User: The target is an OmpR/PhoB-type domain-containing protein from Pandoraea: MVIVLLTRSKTLRAVVSVLEQGTGDCRVVDFDDRIELIRYLSLRANADLVVIDADTDAQAIPFLATWRDCHARHDLPILVTGQYLCATVMRDALASGVDDIVAGALSLDELQARAQRCVARRRMHELESTIIEYGGYRFDKANCRCTREGSLIHLTAYEFAMAWLFFSHPGAVLSRPRISEKIWGDEASAREPSALTRHINQLRRKLGLSGGGPVALRAVYASGYRLDGPRDVRH

The starting minibinder is: KKKEEREDVFLIFDAVKRRFKRILRLIRKALRGDGDEEDLKKYKRKLKRAFEFAREYASKFDSDELKDLVDRFERVYRRILR

A model of the two together, with the target as the first chain:
């Protein structure tokens, strides 16, 4: 589990550091600036949870929520904490659709329980999703079927998993390591670098995602790949 | 290297720009009577949030290109919201 933390509080950092040491499966990346946190999230899509210390930066709440909406990162829960959460901050957090709000001093046990709950709830929601419809494409996860404008497109299991990953995160830059890990799991590091490129190109060809249609799968230099959606409405 | 840093900055902004344009399409559809008034209020709020994000994000960089893009967002945003 990778936790991305926005705070200037030494106390909160200490609590989160103990969680990192105690599980061995938890890694924390911390920031004191919302812009650098956003840049990290946009280019390294390996985060499982964002924790915002509202005592540090309450304006980060709507800012991160807006970023999440614009980049279709609905897999990424946001937890808000702070000792001095006023009514305005509470209302703004609720209106922004954050996953949890923890007022008061955050203990290790509470952080662990709430973090696990936020992540589990988002993962359960993803598992319950069996249909994606986007840009004239329809993916049926239960049957591993893909149609474009109602016409069946035959995909291998790897091709379907890769398409599902991109169509689940339209507009998001997915890093090469994240794509490789999702497709090949723990064996991703043993694969030749060119193997991902070949599978991406096969997928592009089979789905017609090379740029001539309403949906394109684009390489993002030095970063990864992004699914671009239908063109904007004419002015 | 500077090119890569600049491209990263513009990629984040580009996603906001595409979302902004999609919200505008939904607002225009609702104004033609194809939408419900609650949807229109929701879309206007989302448009405001996208503009505010773009303005704040662009303010962290000394880029005439980003400033010009934010100015375009502002003109559209103010026309829609009076």
């Amino acid at each position: 589990m990778v936790i991305v933390l926005l705070t200037r509080s030494k106390t909160l950092r200490a609590v989160v550091s103990v969680l990192e040491q105690g599980t061995g499966d938890c890694r924390v990346v911390d920031f004191d600036d919302r812009i650098e946190l956003i840049r990290y999230l946009s280019l390294r899509a390996n985060a499982d949870l964002v924790v915002i210390d509202a005592d540090t930066d309450a304006q980060a709440i709507p800012f991160l929520a807006t970023w999440r909406d614009c980049h279709a990162r609905h897999d990424l829960p946001i937890l808000v904490t702070g000792q001095y959460l006023c009514a305005t901050v509470m209302r703004d957090a609720l209106a922004s659709g954050v996953d949890d709000i923890v007022a008061g001093a955050l203990s290790l046990d509470e952080l662990q329980a709430r973090a696990q709950r936020c992540v589990a709830r988002r993962r359960m929601h993803e598992l319950e999703s069996t249909i994606i419809e986007y840009g004239g494409y329809r993916f049926d996860k239960a049957n591993c079927r893909c149609t474009r404008e109602g016409s069946l497109i035959h995909l291998t299991a790897y091709e379907f998993a890769m398409a599902w990953l991109f169509f689940s995160h339209p507009g998001a830059v997915l890093s090469r390591p994240r794509i490789s890990e999702k497709i090949w799991g723990d064996e991703a590091s043993a694969r030749e670098p060119s193997a991902l490129t070949r599978h991406i190109n096969q997928l592009r060809r089979k789905l017609g995602l090379s740029g001539g249609g309403p949906v394109a799968l684009r390489a993002v230099y030095a970063s990864g790949y992004r699914l671009d959606g239908p063109r904007d409405v004419r002015h | 290297k500077k090119k890569e840093e600049r491209e990263d900055v513009f990629l984040i902004f580009d996603a906001v720009k595409r979302r902004f344009k999609r919200i505008l399409r939904l607002i225009r559809k609702a104004l033609r009577g194809d939408g419900d008034e609650e949807d229109l209020k929701k879309y206007k709020r989302k448009l405001k949030r996208a503009f505010e994000f773009a303005r704040e994000y662009a303010s962290k960089f000394d880029s005439d290109e980003l400033k010009d893009l934010v100015d375009r967002f502002e003109r559209v945003y103010r026309r829609i919201l009076r």

Where do they meet?

Model: Every structure and verdict on binding here is computed, not measured. On the binder's first helix, Asp8 and Arg19 form salt bridges with target Arg39 and Asp69. On its second, Phe53 rests against target Ile38, Phe63, Thr66 and Trp67, a largely hydrophobic patch, and binder Glu56 pairs with target Arg34. Each step makes substitutions in the best binder so far, called the reference.

User: What does E7M/D8F do?

Model: It ranks far lower than the start. Binder Glu7 has no stable contact, but Asp8 pairs with target Arg39 and touches Leu43. Two negative charges disappear together, and without a reliable pose neither substitution can be singled out.

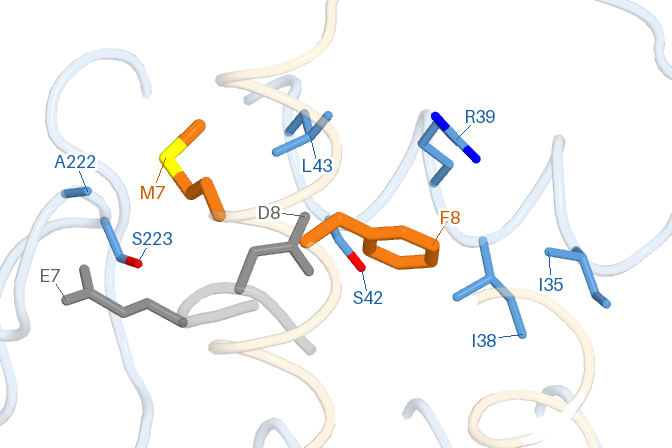
E7M/D8F near target Arg39 and Leu43, with old side chains gray, new ones orange and target residues blue. Only one of the repeated predictions is pictured each time, with dashes for its possible hydrogen bonds; the text follows the consensus of the predictions, so the two can differ.

User: And D8S/V16M/F53M?

Model: This is predicted to be severely damaging. It removes the charge facing target Arg39, lengthens the side chain against target Cys70 and takes the aromatic ring off the hydrophobic patch. Any of these might explain why the binder cannot be placed confidently.

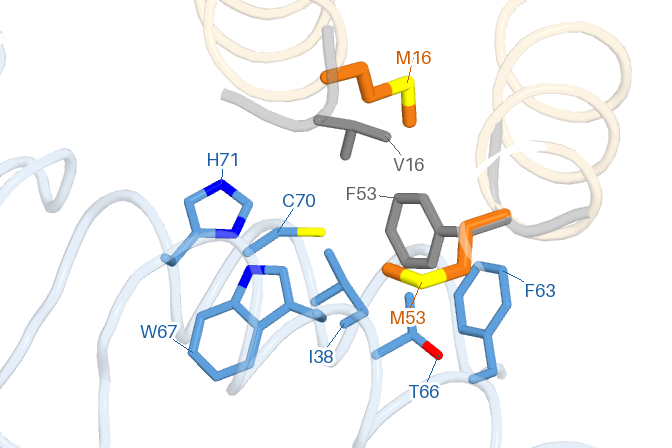
V16M/F53M overlaid on the earlier pose, near target Phe63, Trp67 and Cys70.

User: How about K1G/K60R?

Model: It ranks higher and becomes the reference. Binder position 1 makes no lasting contact either way. Arg60 keeps lysine's contact with target Ile35 and adds a salt bridge to Asp33, plausibly through its broader charged group. The pose also shifts, bringing binder Asp14 and Arg18 against target Arg226, with Arg18 hydrogen-bonding to the backbone of target Gly171.

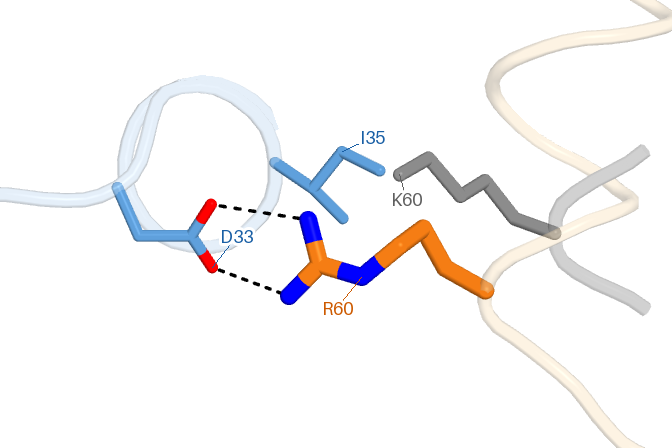
K60R beside target Asp33 and Ile35.

User: What happens with E5R/D8F?

Model: The design falls far below the reference, with no dependable pose. Binder Asp8 no longer supplies its salt bridge to target Arg39, while Glu5, which grazes that arginine, turns positive. Repulsion may contribute.

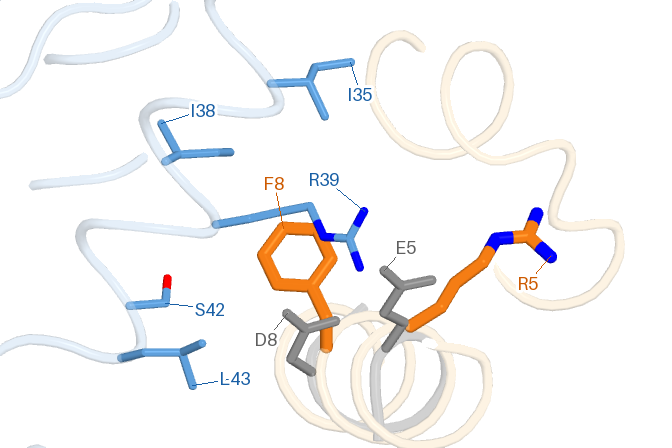
E5R/D8F superimposed on the earlier pose, near target Arg39 and Leu43.

User: And R18V/F53M?

Model: The prediction is heavy damage and an uncertain placement. Valine cannot reproduce binder Arg18's hydrogen bond to target Gly171, and methionine lacks binder Phe53's flat ring. Either loss could matter.

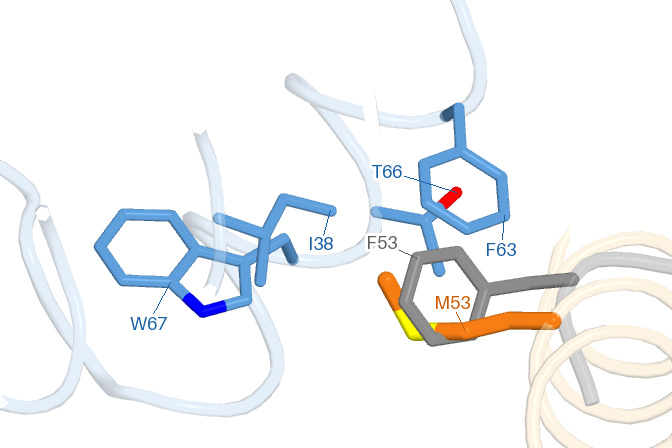
F53M among target Ile38, Phe63, Thr66 and Trp67.

User: What about E7R/F53L?

Model: It also ranks far lower. Binder Glu7, now against target Ala222, reverses its charge, while leucine offers the hydrophobic patch less surface. No trustworthy pose emerges to help separate these effects.

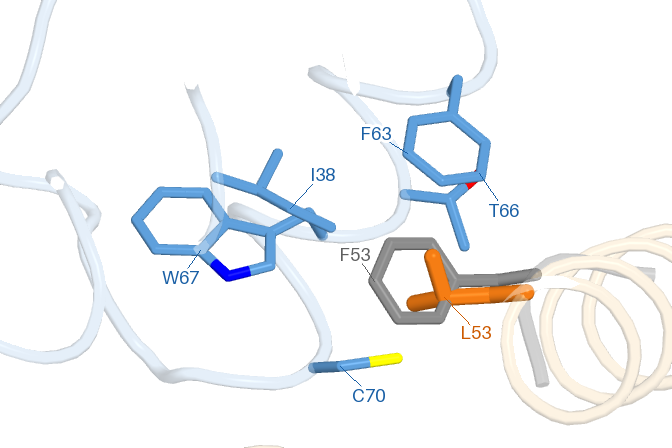
F53L facing target Ile38, Phe63 and Trp67.

User: How does E7D/I12F fare?

Model: Much worse, with no settled arrangement. Binder Ile12 fits against target Ile38, Arg39, Ser42 and His71, where a bulky ring may cause crowding. Shortening binder Glu7 could also play a part.

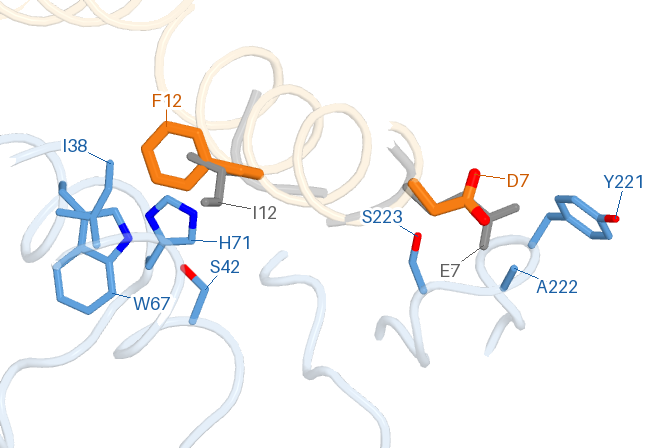
E7D/I12F laid over the earlier pose, near target Ile38, His71 and Ala222.

User: And E5R/L47M/R49L?

Model: These are predicted to be damaging, though less severely. Binder Arg5 sits near target Arg39, probably repelling it. Position 47 stays off the interface, and Leu49 only brushes target Thr66, whereas arginine also grazes Ala95 and Ser96. Binder Tyr57 loses its contact with target Ile38 too.

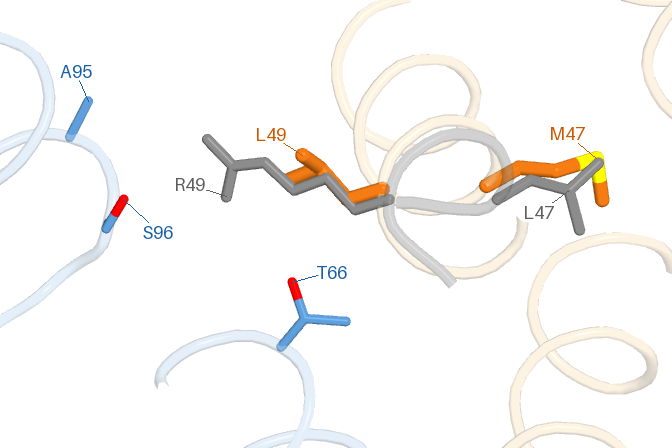
L47M/R49L with target Thr66, Ala95 and Ser96.

User: What does D8F/F53L give?

Model: The pair is predicted to be advantageous and joins the reference. Binder Phe8 trades a salt bridge for packing against target Ile38, Arg39 and Ser42, contacts that binder Ile12 gives up. Binder Glu5 now pairs with target Arg39, and binder Arg18 with target Asp228. The smaller Leu53 retains target Phe63 and Thr66.

Both substitutions appear in earlier, much lower-ranked combinations, so context seems to matter. Perhaps shrinking position 53 makes room for the new ring at target Ile38.

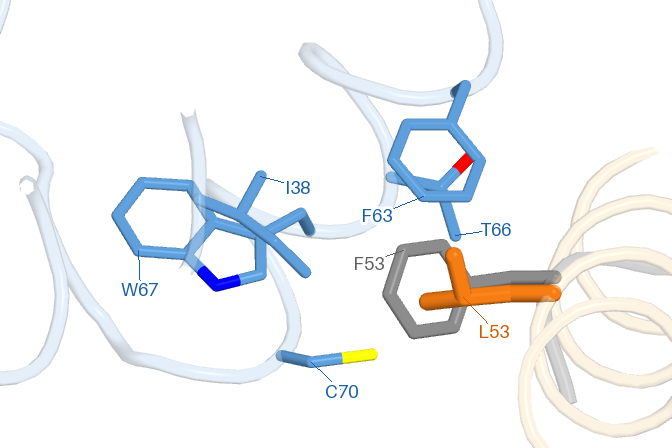
F53L beside target Ile38, Phe63 and Thr66.

User: What about E7M/R49L?

Model: It ranks far lower, and the binder's position becomes uncertain. In the reference, binder Glu7 touches target Leu43, Ala222 and Ser223, and binder Arg49 lies against target Pro62 and Thr66. These contacts do not explain so large a drop.

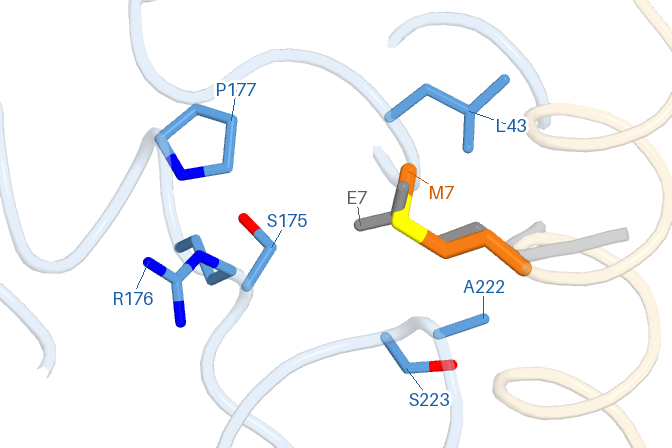
E7M near target Leu43, Ala222 and Ser223.

User: And L11I/K29R/R49A?

Model: This step ranks higher, and all three substitutions carry forward. Binder Ile11 keeps target Ser223 but loses Val173, binder Ala49 keeps target Thr66 but loses Pro62, and position 29 has no regular partner. With no contact gained, the reason is unclear.

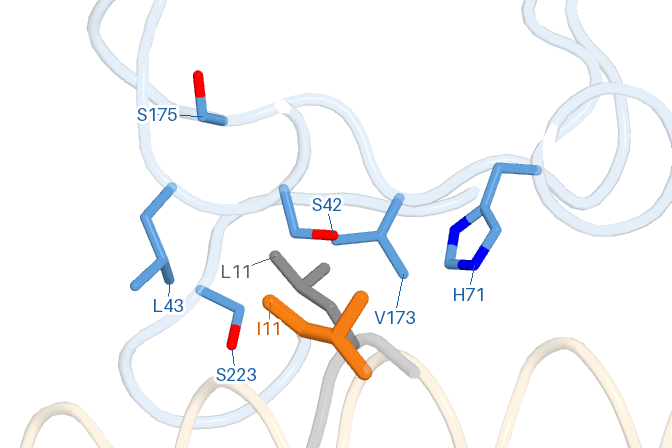
L11I near target Val173 and Ser223.

User: How does E7W/I11Q/R60Y compare?

Model: It is predicted to be highly damaging, leaving no credible pose. Tyrosine cannot keep binder Arg60's salt bridge to target Asp33. Tryptophan's bulk beside target Leu43 and Ala222, or a polar glutamine at binder position 11, may add to the cost.

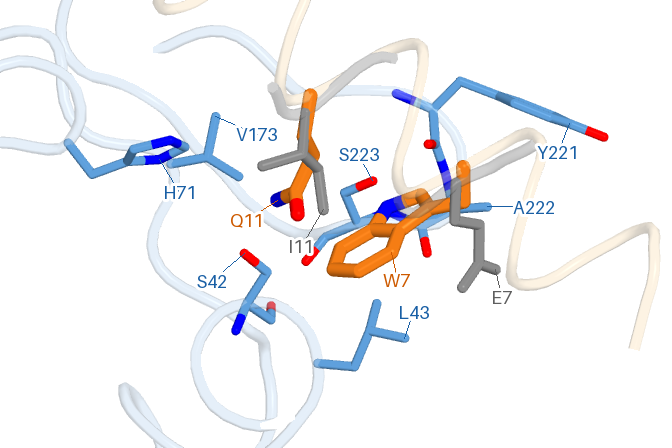
E7W/I11Q placed on the earlier pose, near target Leu43, Ala222 and Ser223.

User: And E7M/Y57V?

Model: That ranks higher and becomes the reference. Binder Met7 lies along target Leu43, Ala222 and Ser223, an uncharged surface that may suit it. Val57 only skims target Ile35 and Ile38, where tyrosine packs against both and Phe63. Elsewhere, binder Leu53 reaches target Trp67, and binder Lys46 and Arg60 gain salt bridges to target Asp69 and Glu36, although binder Phe8 and Glu56 lose some packing.

The smaller valine may let the second helix settle differently. Since E7M also appears in two steep declines, it cannot take the credit alone.

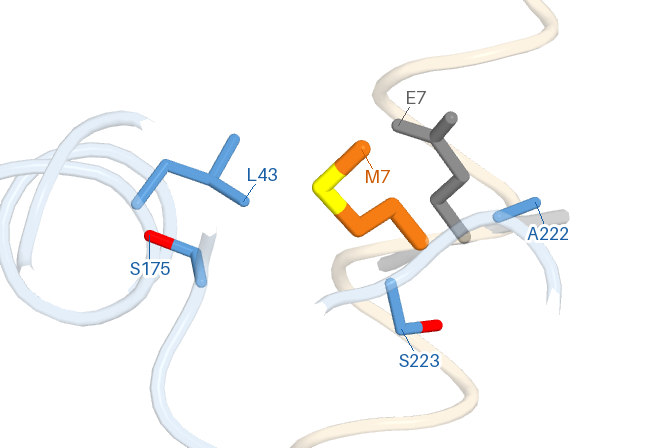
E7M alongside target Leu43, Ser175, Ala222 and Ser223.

User: What does I11H/D14Q do?

Model: It is predicted to be tolerated, ranking about level, so the reference stays. Binder Ile11 and Asp14 both touch target Val173 in the reference, and Asp14 pairs with target Arg226. In the shifted pose, His11 just grazes target His71, Gln14 has no steady partner, and binder Met7 and Phe10 lose target Ser223 and Val220. These contacts appear dispensable here.

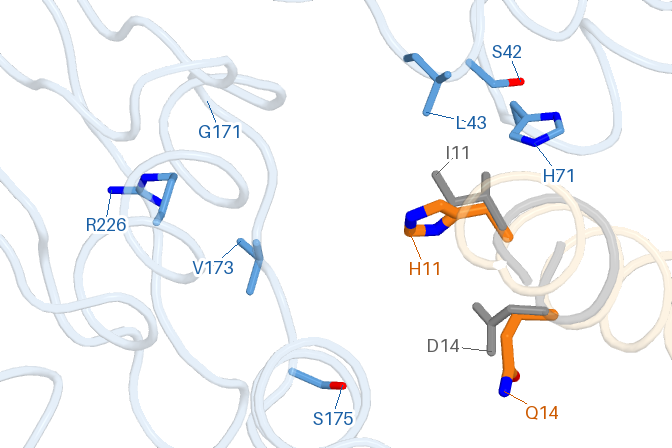
I11H/D14Q near target His71, Val173 and Arg226.

User: And E4W/A15E/F61R?

Model: The ranking drops sharply, and no pose is convincing. Binder Ala15 sits against target Cys70 and His71, where glutamate may not fit. Binder Phe61 touches target Ile35, a nonpolar partner probably less suited to arginine, and tryptophan adds bulk by target Leu43. Their separate effects are unknown.

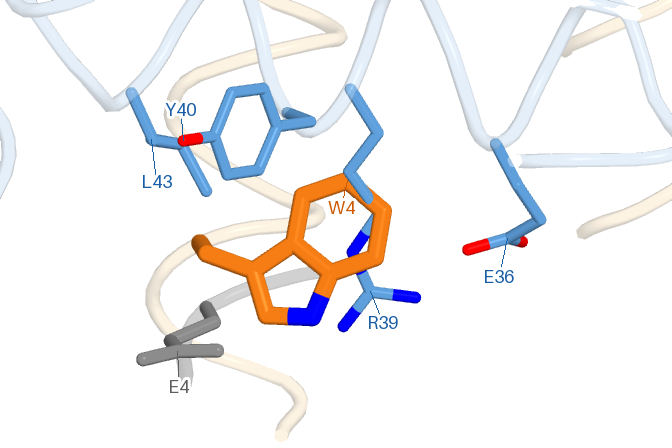
E4W overlaid on the earlier pose, near target Arg39, Tyr40 and Leu43.

User: Which design ranks highest overall?

Model: The one carrying K1G/E7M/D8F/L11I/K29R/R49A/F53L/Y57V/K60R, which ranks far above the start and has a confidently predicted interface: GKKEERMFVFIIFDAVKRRFKRILRLIRRALRGDGDEEDLKKYKRKLKAAFELAREVASRFDSDELKDLVDRFERVYRRILR

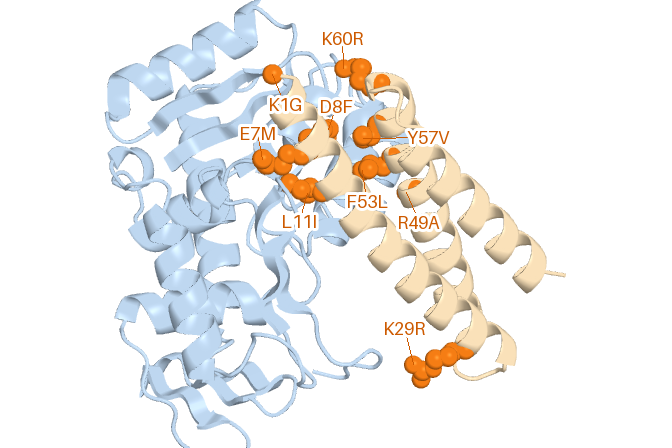
The whole final complex, with the target pale blue, the binder pale orange and side chains that differ from the start as orange spheres.

User: What does this target want from a binder?

Model: The predictions favor a nonpolar center bordered by complementary charges. Binder Phe8 covers target Ile38, Arg39 and Ser42, binder Leu53 meets target Phe63, Thr66 and Trp67, and binder Met7 spans target Leu43, Ala222 and Ser223. These are favored as combinations, Phe8 with Leu53 and Met7 with Val57. Small alanines at binder positions 15 and 49 sit against target Cys70 and Thr66, while binder Phe61 covers target Ile35.

Around that center, the modelled binder offers Arg60 to target Asp33 and Glu36, Arg19 and Lys46 to target Asp69, Glu56 to target Arg34, and Arg18 to the backbone of target Gly171. Binder positions 11 and 14 seem more forgiving.

The predictions disfavor binders with arginine at position 5 near target Arg39, phenylalanine at 12, methionine at 53, tyrosine at 60, or glutamate at 15 with arginine at 61. Each comes with other substitutions, so the warnings apply most firmly to the combinations tried.